# An antibody Fv on the helical face of a DUF982 protein

The surface covered by this antibody Fv was mostly helical, with exposed leucines and a phenylalanine set among charged side chains and an acidic loop along one edge. It belonged to a DUF982 domain-containing protein from the Rhizobium/Agrobacterium group. All structures and binding effects described here were inferred by computation, and none was observed experimentally.

Target sequence: MHPNEIPKPTEIEWQPVMVTFPDGRVHKICGPLEAFEVLSCEPEDKLYLNAKLCCRLAMERKMSADKARLAFIAATLERMLKVV

Starting Fv: VH: QVQLQQSDAELVKPGASVKISCKASGYTFTSNLMHWVKQKPEQGLEWIGYIVPQNGDTKYNEKFKGKATLTADKSSSTAYMQLNSLTSEDSAVYFCKMESRDYWGQGTTLTVSS VL: DIVMTQSQKFMSTSLGNRVSVTCKASQNVYRLLAWFQQKPGQSPKTLIYSASNRASGVPDRFTGSGSGTDFTLTINNVQSEDLAEYFCQQDLSSSLTFGGGTKLEIK

Structure prediction before any mutation:
């Protein structure tokens, strides 16, 4: 990315989040696009839908990446609790 | 189980306005984007815009700016699309659709006839 | 805008055959692509989400494949109830775009 360019929606980054899938695989999620892809593949519930919305809004620049990251973390914690 | 129930078919005269409703049941109304889609026979599906029911933010396809106005009422879990200055080109089936993978309304047929 | 192209508008086949419907995106959409089935007079029904995941209740004879720009919906063992139009849709941009559709006829 050129230093003076506004990042494209696909280039928006946040402090990485480590996500453990139900099969035990771990992925490093570095921004709202990757999070949106993960959430799109999972069974839907209220927290996952909210996190997906927040990731979409971050890519639309209607929400900060930090706020969307927190929503994503909350959704991943709830899934882990429901799985356990 | 999420269900999107749209208002009944409309038959209107050119120049009129119409307001189509889409009521969501279940937990998803404020946790989703609500899209609106137009379908004419043999012309496929065309995105109109979305609304964020949580805060009322909207985005429109440039083609529909000025034609469509999207609103939402959180208390009734209902999204609305108003279409203004109707012409025969507006005759179509209109769908509401959540961004979620499986949630389409049943469609509302609009017929604009002189 | 991300243009979604379905090059075949019509396809005709016989019961039990295998058909493939293709969809090409004008740019990388990763795996953010859905396939819909629409029967006459009905709303679209999701068959495939995230390129290859079958939606609940969809028979396993429907499979999705591809990523990036080239995607395929394959229908194995075509049944009479598969008479429908099939659309792809990209999910990368919130400004949704759809393929032009492929009508499947069963002879």
């Amino acid at each position: 990315m050129h230093p003076n360019e506004i990042p494209k929606p696909t280039e928006i980054e946040w402090q990485p989040v480590m996500v453990t899938f139900p099969d035990g695989r771990v992925h490093k999620i570095c921004g709202p696009l990757e999070a949106f892809e993960v959430l799109s593949c999972e069974p839907e519930d209220k927290l996952y839908l909210n996190a997906k919305l927040c990731c979409r809004l971050a890519m639309e620049r209607k929400m900060s990446a930090d706020k969307a990251r927190l929503a994503f973390i909350a959704a991943t914690l709830e899934r882990m609790l429901k799985v356990v | 189980q999420v269900q999107l129930q749209q208002s009944d078919a409309e038959l209107v005269k050119p120049g009129a306005s119409v307001k189509i409703s889409c009521k969501a049941s279940g937990y998803t109304f404020t946790s989703n984007l609500m899209h609106w889609v137009k379908q004419k026979p043999e012309q496929g599906l065309e995105w109109i815009g979305y609304i964020v029911p949580q805060n009322g933010d909207t985005k429109y396809n440039e083609k529909f700016k000025g034609k469509a106005t999207l609103t939402a009422d959180k208390s009734s879990s209902t999204a609305y699309m108003q279409l203004n200055s109707l012409t025969s080109e507006d005759s179509a089936v209109y769908f509401c659709k959540m961004e979620s993978r499986d949630y389409w309304g049943q469609g509302t047929t609009l017929t604009v006839s002189s | 805008d991300i243009v979604m192209t379905q090059s075949q508008k019509f396809m005709s086949t016989s019961l039990g055959n295998r058909v493939s419907v293709t969809c090409k995106a004008s740019q990388n959409v990763y795996r953010l692509l859905a396939w819909f089935q629409q029967k006459p007079g009905q709303s679209p029904k999701t068959l495939i989400y995230s390129a290859s995941n079958r939606a609940s209740g969809v028979p396993d004879r429907f499979t999705g494949s591809g990523s990036g720009t080239d995607f395929t919906l394959t229908i194995n063992n075509v049944q009479s109830e598969d008479l429908a139009e099939y659309f792809c849709q990209q999910d990368l941009s919130s400004s949704l775009t759809f393929g032009g559709g492929t009508k499947l006829e069963i002879k």

Residues were numbered sequentially along each chain. Each mutant was built on, and compared with, the best design so far, called the template.

## CDR-H2 and its neighbours

Heavy-chain L33→Q with K59→A was predicted to be severely damaging. In the template, heavy-chain L33 lay against target L53 and R56, and K59 formed a salt bridge with target E60. The mutant could not be placed reliably on the target. Making a nonpolar contact polar and removing a charge partner were both plausible causes.

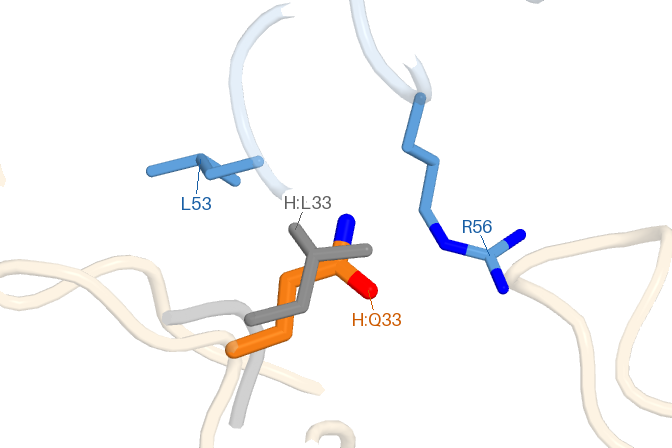
Heavy-chain L33→Q beside target L53 and R56, with the old side chain gray, the new one orange and target residues blue. Only one of the repeated predictions is pictured each time, with dashes for its possible hydrogen bonds; some don't hold up in repeat predictions, and the text doesn't count them.

Heavy-chain D57→Y with light-chain Y30→R came out ahead in the prediction. Where aspartate had only grazed target K62, tyrosine rested against it, although heavy-chain T58 lost its backbone hydrogen bond to that lysine. The arginine kept the old contact with target L33 and added a salt bridge to target E37. Either gain could have mattered, and this mutant became the template.

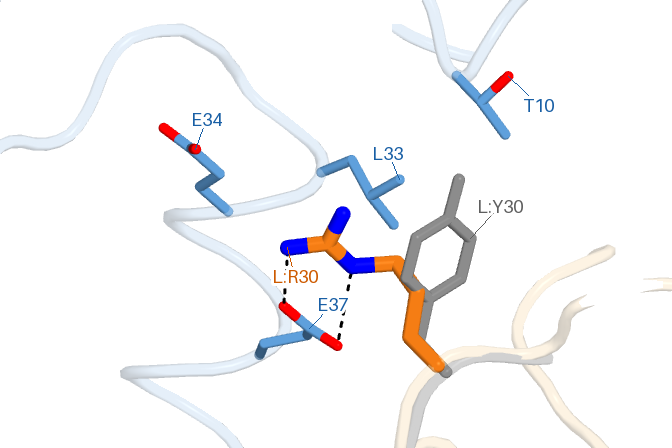
Light-chain Y30→R with target T10, L33, E34 and E37.

Heavy-chain S31→Q with light-chain S94→V scored below the template. Glutamine traded the serine's contact with target L49 for one with K46. Valine still touched target R56 and E60, but had no hydroxyl to hydrogen-bond to E60, a likely cost. Heavy-chain R101 also lost a backbone hydrogen bond with target E44.

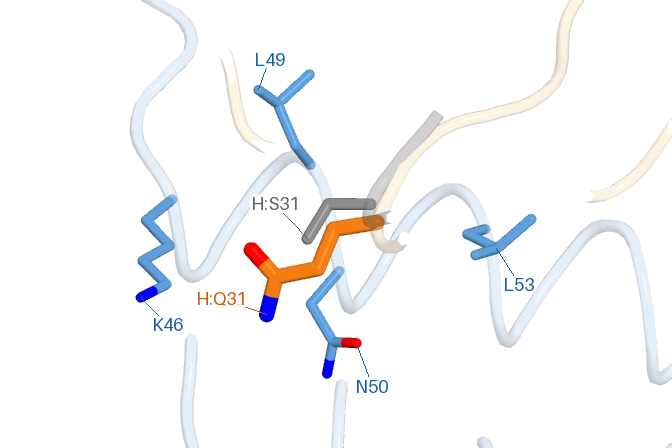
Heavy-chain S31→Q with target K46, L49, N50 and L53.

## CDR-H3 and the adjoining light chain

Heavy-chain Y27→N with E99→Y was predicted to be tolerated. Asparagine met target K46, where the old ring had only brushed E44 and L49. At position 99, tyrosine kept the contact with target F36, reached K52, and replaced the salt bridge to R56 with a hydrogen bond. Light-chain D91 gained its own salt bridge to target R56, perhaps compensating, while heavy-chain Y50 lost its hydrogen bond to target E60. The template was retained.

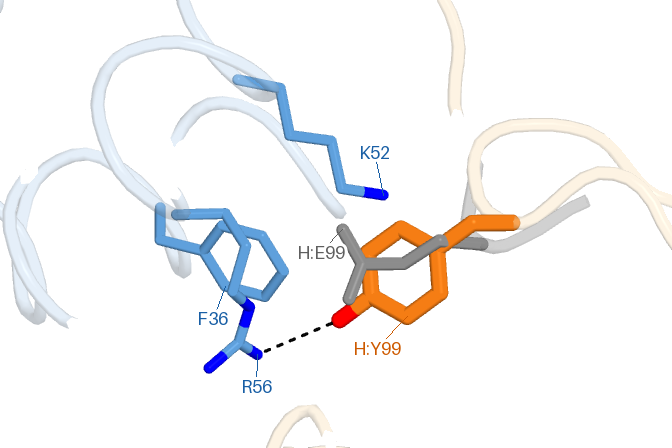
Heavy-chain E99→Y with target F36, K52 and R56.

Heavy-chain N55→S with S100→A scored level with the template and was not carried forward. Position 55 gave up a marginal contact with target L57, and alanine could not keep the serine's hydrogen bond to target E44. Neither interaction appeared essential.

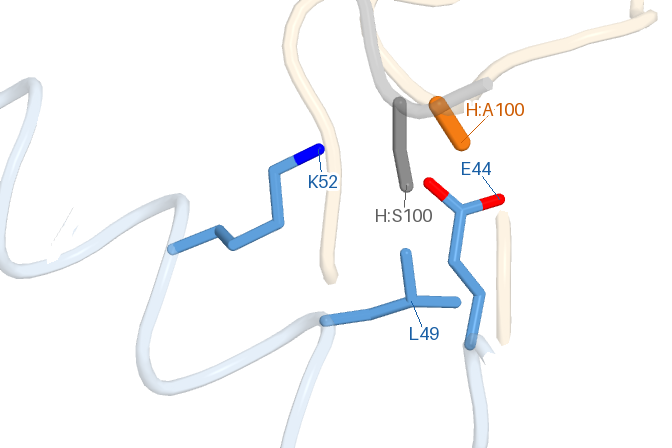
Heavy-chain S100→A with target E44, L49 and K52.

Light-chain L32→W with Y49→W came out far behind in the prediction. The leucine had fitted against target F36 and E37, while the framework tyrosine skimmed target S40 and C41. No dependable binding mode emerged, possibly because there was too little room for one or both indole rings.

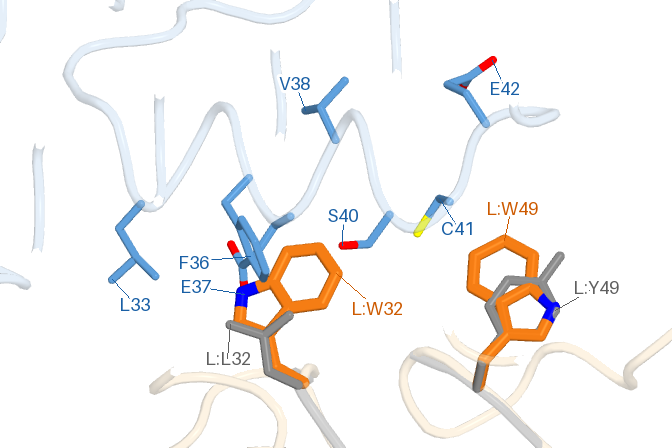
Light-chain L32→W and Y49→W, overlaid on the template's pose, near target F36, E37, S40 and C41.

## The patch around target L49 and L53

Heavy-chain S31→L and V52→D, together with light-chain D91→G, were predicted to be advantageous. Leucine extended the serine's single contact, target L49, to K46 and N50 as well. Aspartate largely gave up the valine's packing on target L53, and glycine preserved the backbone hydrogen bond to target R56. Heavy-chain Y27 also gained a hydrogen bond to the backbone of target E44, and heavy-chain Y57 reached target L57. The broader nonpolar cover at position 31 was a plausible contributor, though not tested alone. All three replacements entered the template.

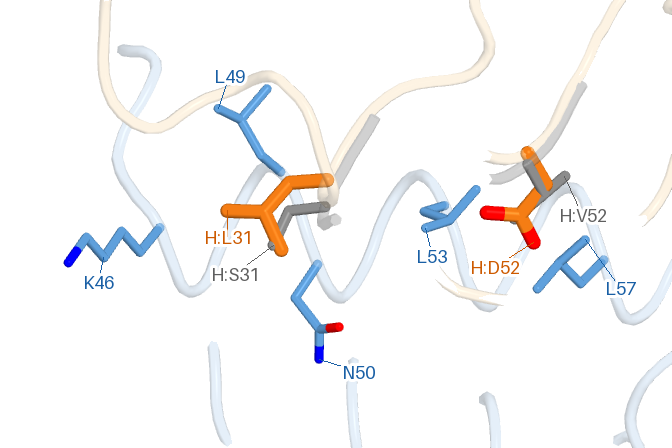
Heavy-chain S31→L and V52→D with target K46, L49, N50, L53 and L57.

Heavy-chain T28→Y and Q54→F, with light-chain S94→H, scored far below the template. The threonine had touched target L49, the glutamine had scarcely reached L53, and the serine had hydrogen-bonded to E60. Three rings may have crowded these sites, and the complex could not be modelled with confidence.

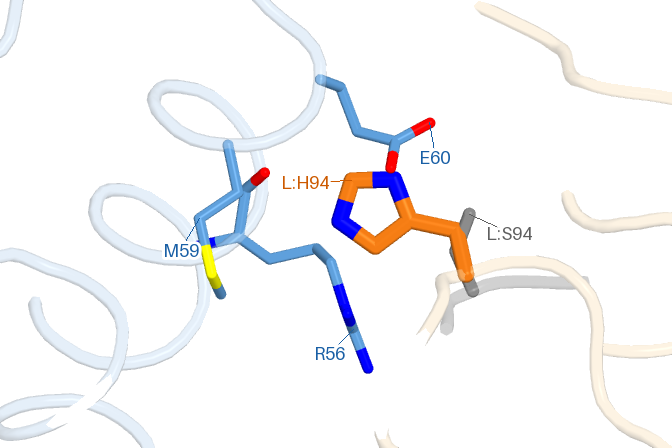
Light-chain S94→H, overlaid on the template's pose, with target R56, M59 and E60.

The heavy-chain combination Y27→F, L31→S and Y57→S was predicted to be strongly damaging, and gave no reliable complex. It removed the hydroxyl that bonded to the target E44 backbone, the leucine covering target K46, L49 and N50, and the ring against target L57 and K62. Earlier templates had managed with serine at 31, so the losses may have been cumulative.

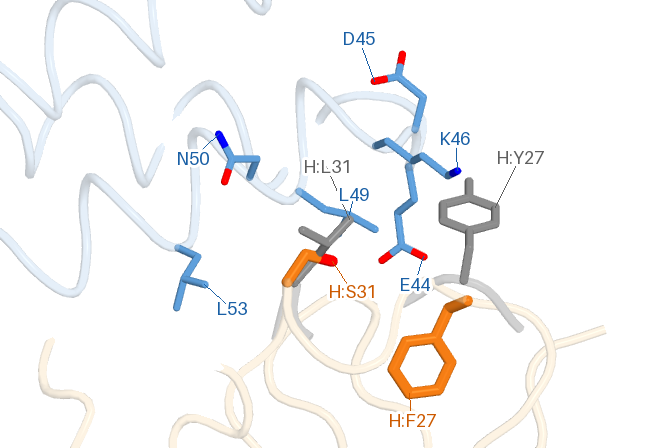
Heavy-chain L31→S and Y27→F, overlaid on the template's pose, near target E44, K46, L49 and N50.

## CDR-L1, CDR-L2 and target E37

Light-chain R30→G with S50→I fell far behind in the prediction, with no settled placement on the target. Glycine could supply neither the arginine's salt bridge to target E37 nor its packing on target L33. Isoleucine added branched bulk where serine had just reached target S40 and C41.

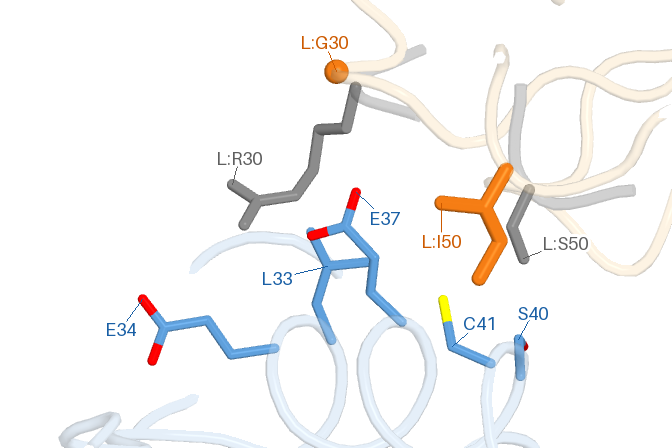
Light-chain R30→G and S50→I, overlaid on the template's pose, near target L33, E37, S40 and C41.

Heavy-chain Y57→F with light-chain R31→H scored far below the template. The tyrosine had lain against target L57 and K62, and the arginine had made a backbone hydrogen bond with target E37. Phenylalanine kept the ring and histidine kept the backbone, so these contacts did not explain why the modelled complex became unreliable.

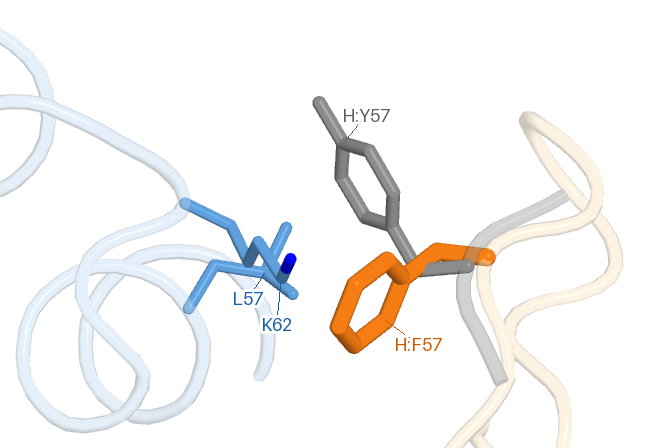
Heavy-chain Y57→F, overlaid on the template's pose, with target L57 and K62.

Heavy-chain E99→Y with light-chain R30→K and S50→L was predicted to be severely damaging, and yielded no credible binding mode. Tyrosine at 99 had been tolerated earlier, but light-chain D91 was no longer there to take over the salt bridge to target R56. Lysine kept the charge facing target E37 without arginine's reach, and leucine enlarged the side chain beside target S40 and C41. Any of these could have been responsible.

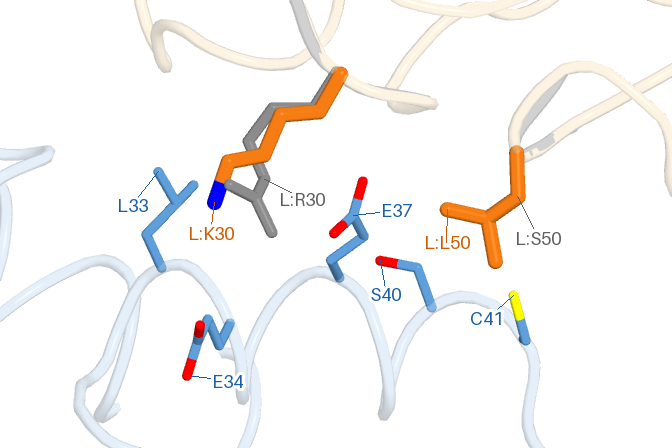
Light-chain R30→K and S50→L, overlaid on the template's pose, near target L33, E37, S40 and C41.

## The acidic loop and target R56

Heavy-chain Y27→W with D102→H came out ahead in the prediction and became the template. Tryptophan covered target D45, K46 and L49, as tyrosine had, but without the hydrogen bond to the E44 backbone. Position 102 made no lasting target contact before or after. Heavy-chain S100 lost its hydrogen bond to target E44, and R101 its salt bridge. The contacts therefore did not explain the gain, although a larger ring, or one less negative charge in a loop facing acidic residues, might have helped.

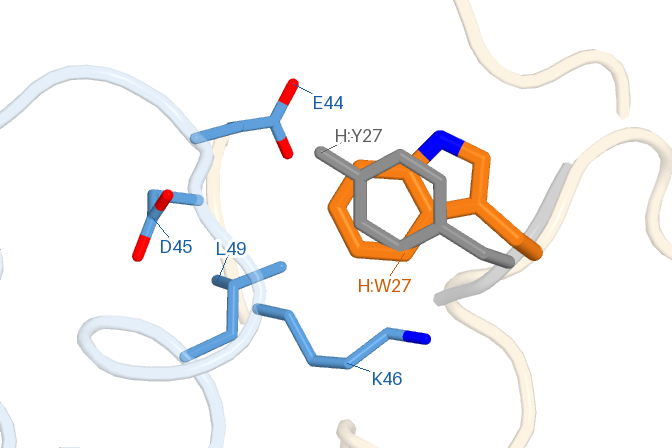
Heavy-chain Y27→W with target E44, D45, K46 and L49.

Heavy-chain Y57→W with E99→D scored far below the template, and its position on the target was uncertain. Tryptophan may have fitted poorly where tyrosine met target L57 and K62. Aspartate, one methylene shorter than glutamate, may have fallen short of target R56.

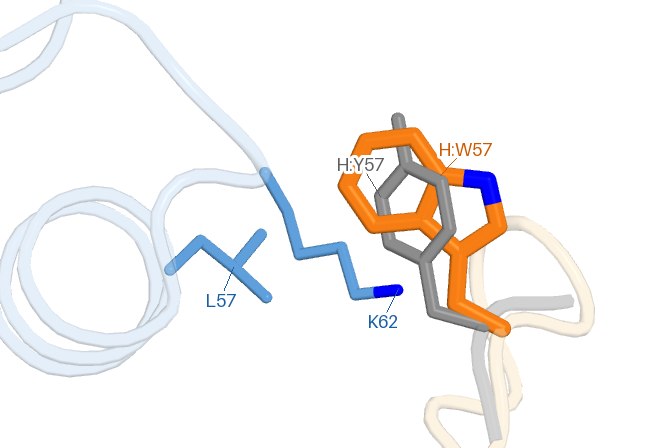
Heavy-chain Y57→W, overlaid on the template's pose, with target L57 and K62.

Heavy-chain E99→M with light-chain N53→H was predicted to be strongly damaging, again leaving no trustworthy complex. Methionine offered neither a charge nor a strong hydrogen bond to target R56. That seemed the likelier cause, since the asparagine had only grazed target C41, but the two were not separated.

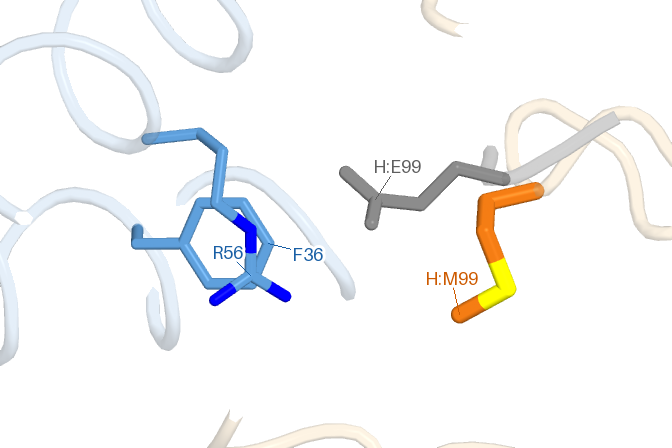
Heavy-chain E99→M, overlaid on the template's pose, with target F36 and R56.

## The interface as a whole

The best design carried heavy-chain W27, L31, D52, Y57 and H102, with light-chain R30 and G91. It scored far above the starting Fv, and its interface was predicted with confidence.

Final Fv: VH: QVQLQQSDAELVKPGASVKISCKASGWTFTLNLMHWVKQKPEQGLEWIGYIDPQNGYTKYNEKFKGKATLTADKSSSTAYMQLNSLTSEDSAVYFCKMESRHYWGQGTTLTVSS VL: DIVMTQSQKFMSTSLGNRVSVTCKASQNVRRLLAWFQQKPGQSPKTLIYSASNRASGVPDRFTGSGSGTDFTLTINNVQSEDLAEYFCQQGLSSSLTFGGGTKLEIK

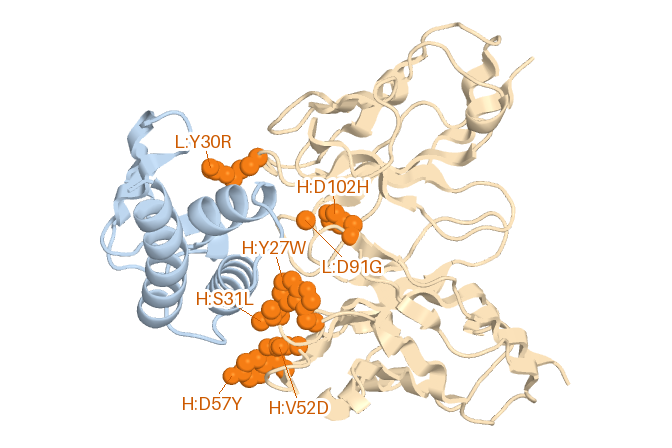
The final complex, with the target pale blue, the binder pale orange and the side chains that differ from the start as orange spheres.

Every mutant combined replacements, so preferences at single positions remained inferences. The predictions favored nonpolar cover of the target's exposed leucines: heavy-chain W27 and L31 over L49, heavy-chain L33 against L53, and heavy-chain Y57 across L57 and K62. Light-chain L32 did the same for target F36.

They also favored long, complementary side chains at the charged sites. Target R56 paired with heavy-chain E99 and took backbone hydrogen bonds from light-chain G91 and L92. Target E60 received heavy-chain K59 and the hydroxyls of heavy-chain Y50 and light-chain S94, while target E37 paired with light-chain R30. Individual bonds to target E44 appeared more negotiable.

The predictions disfavored combinations that left those charges without partners, replaced heavy-chain Y57 or light-chain S94, or added bulk at light-chain positions 32, 49 and 50, along the stretch from target F36 to C41.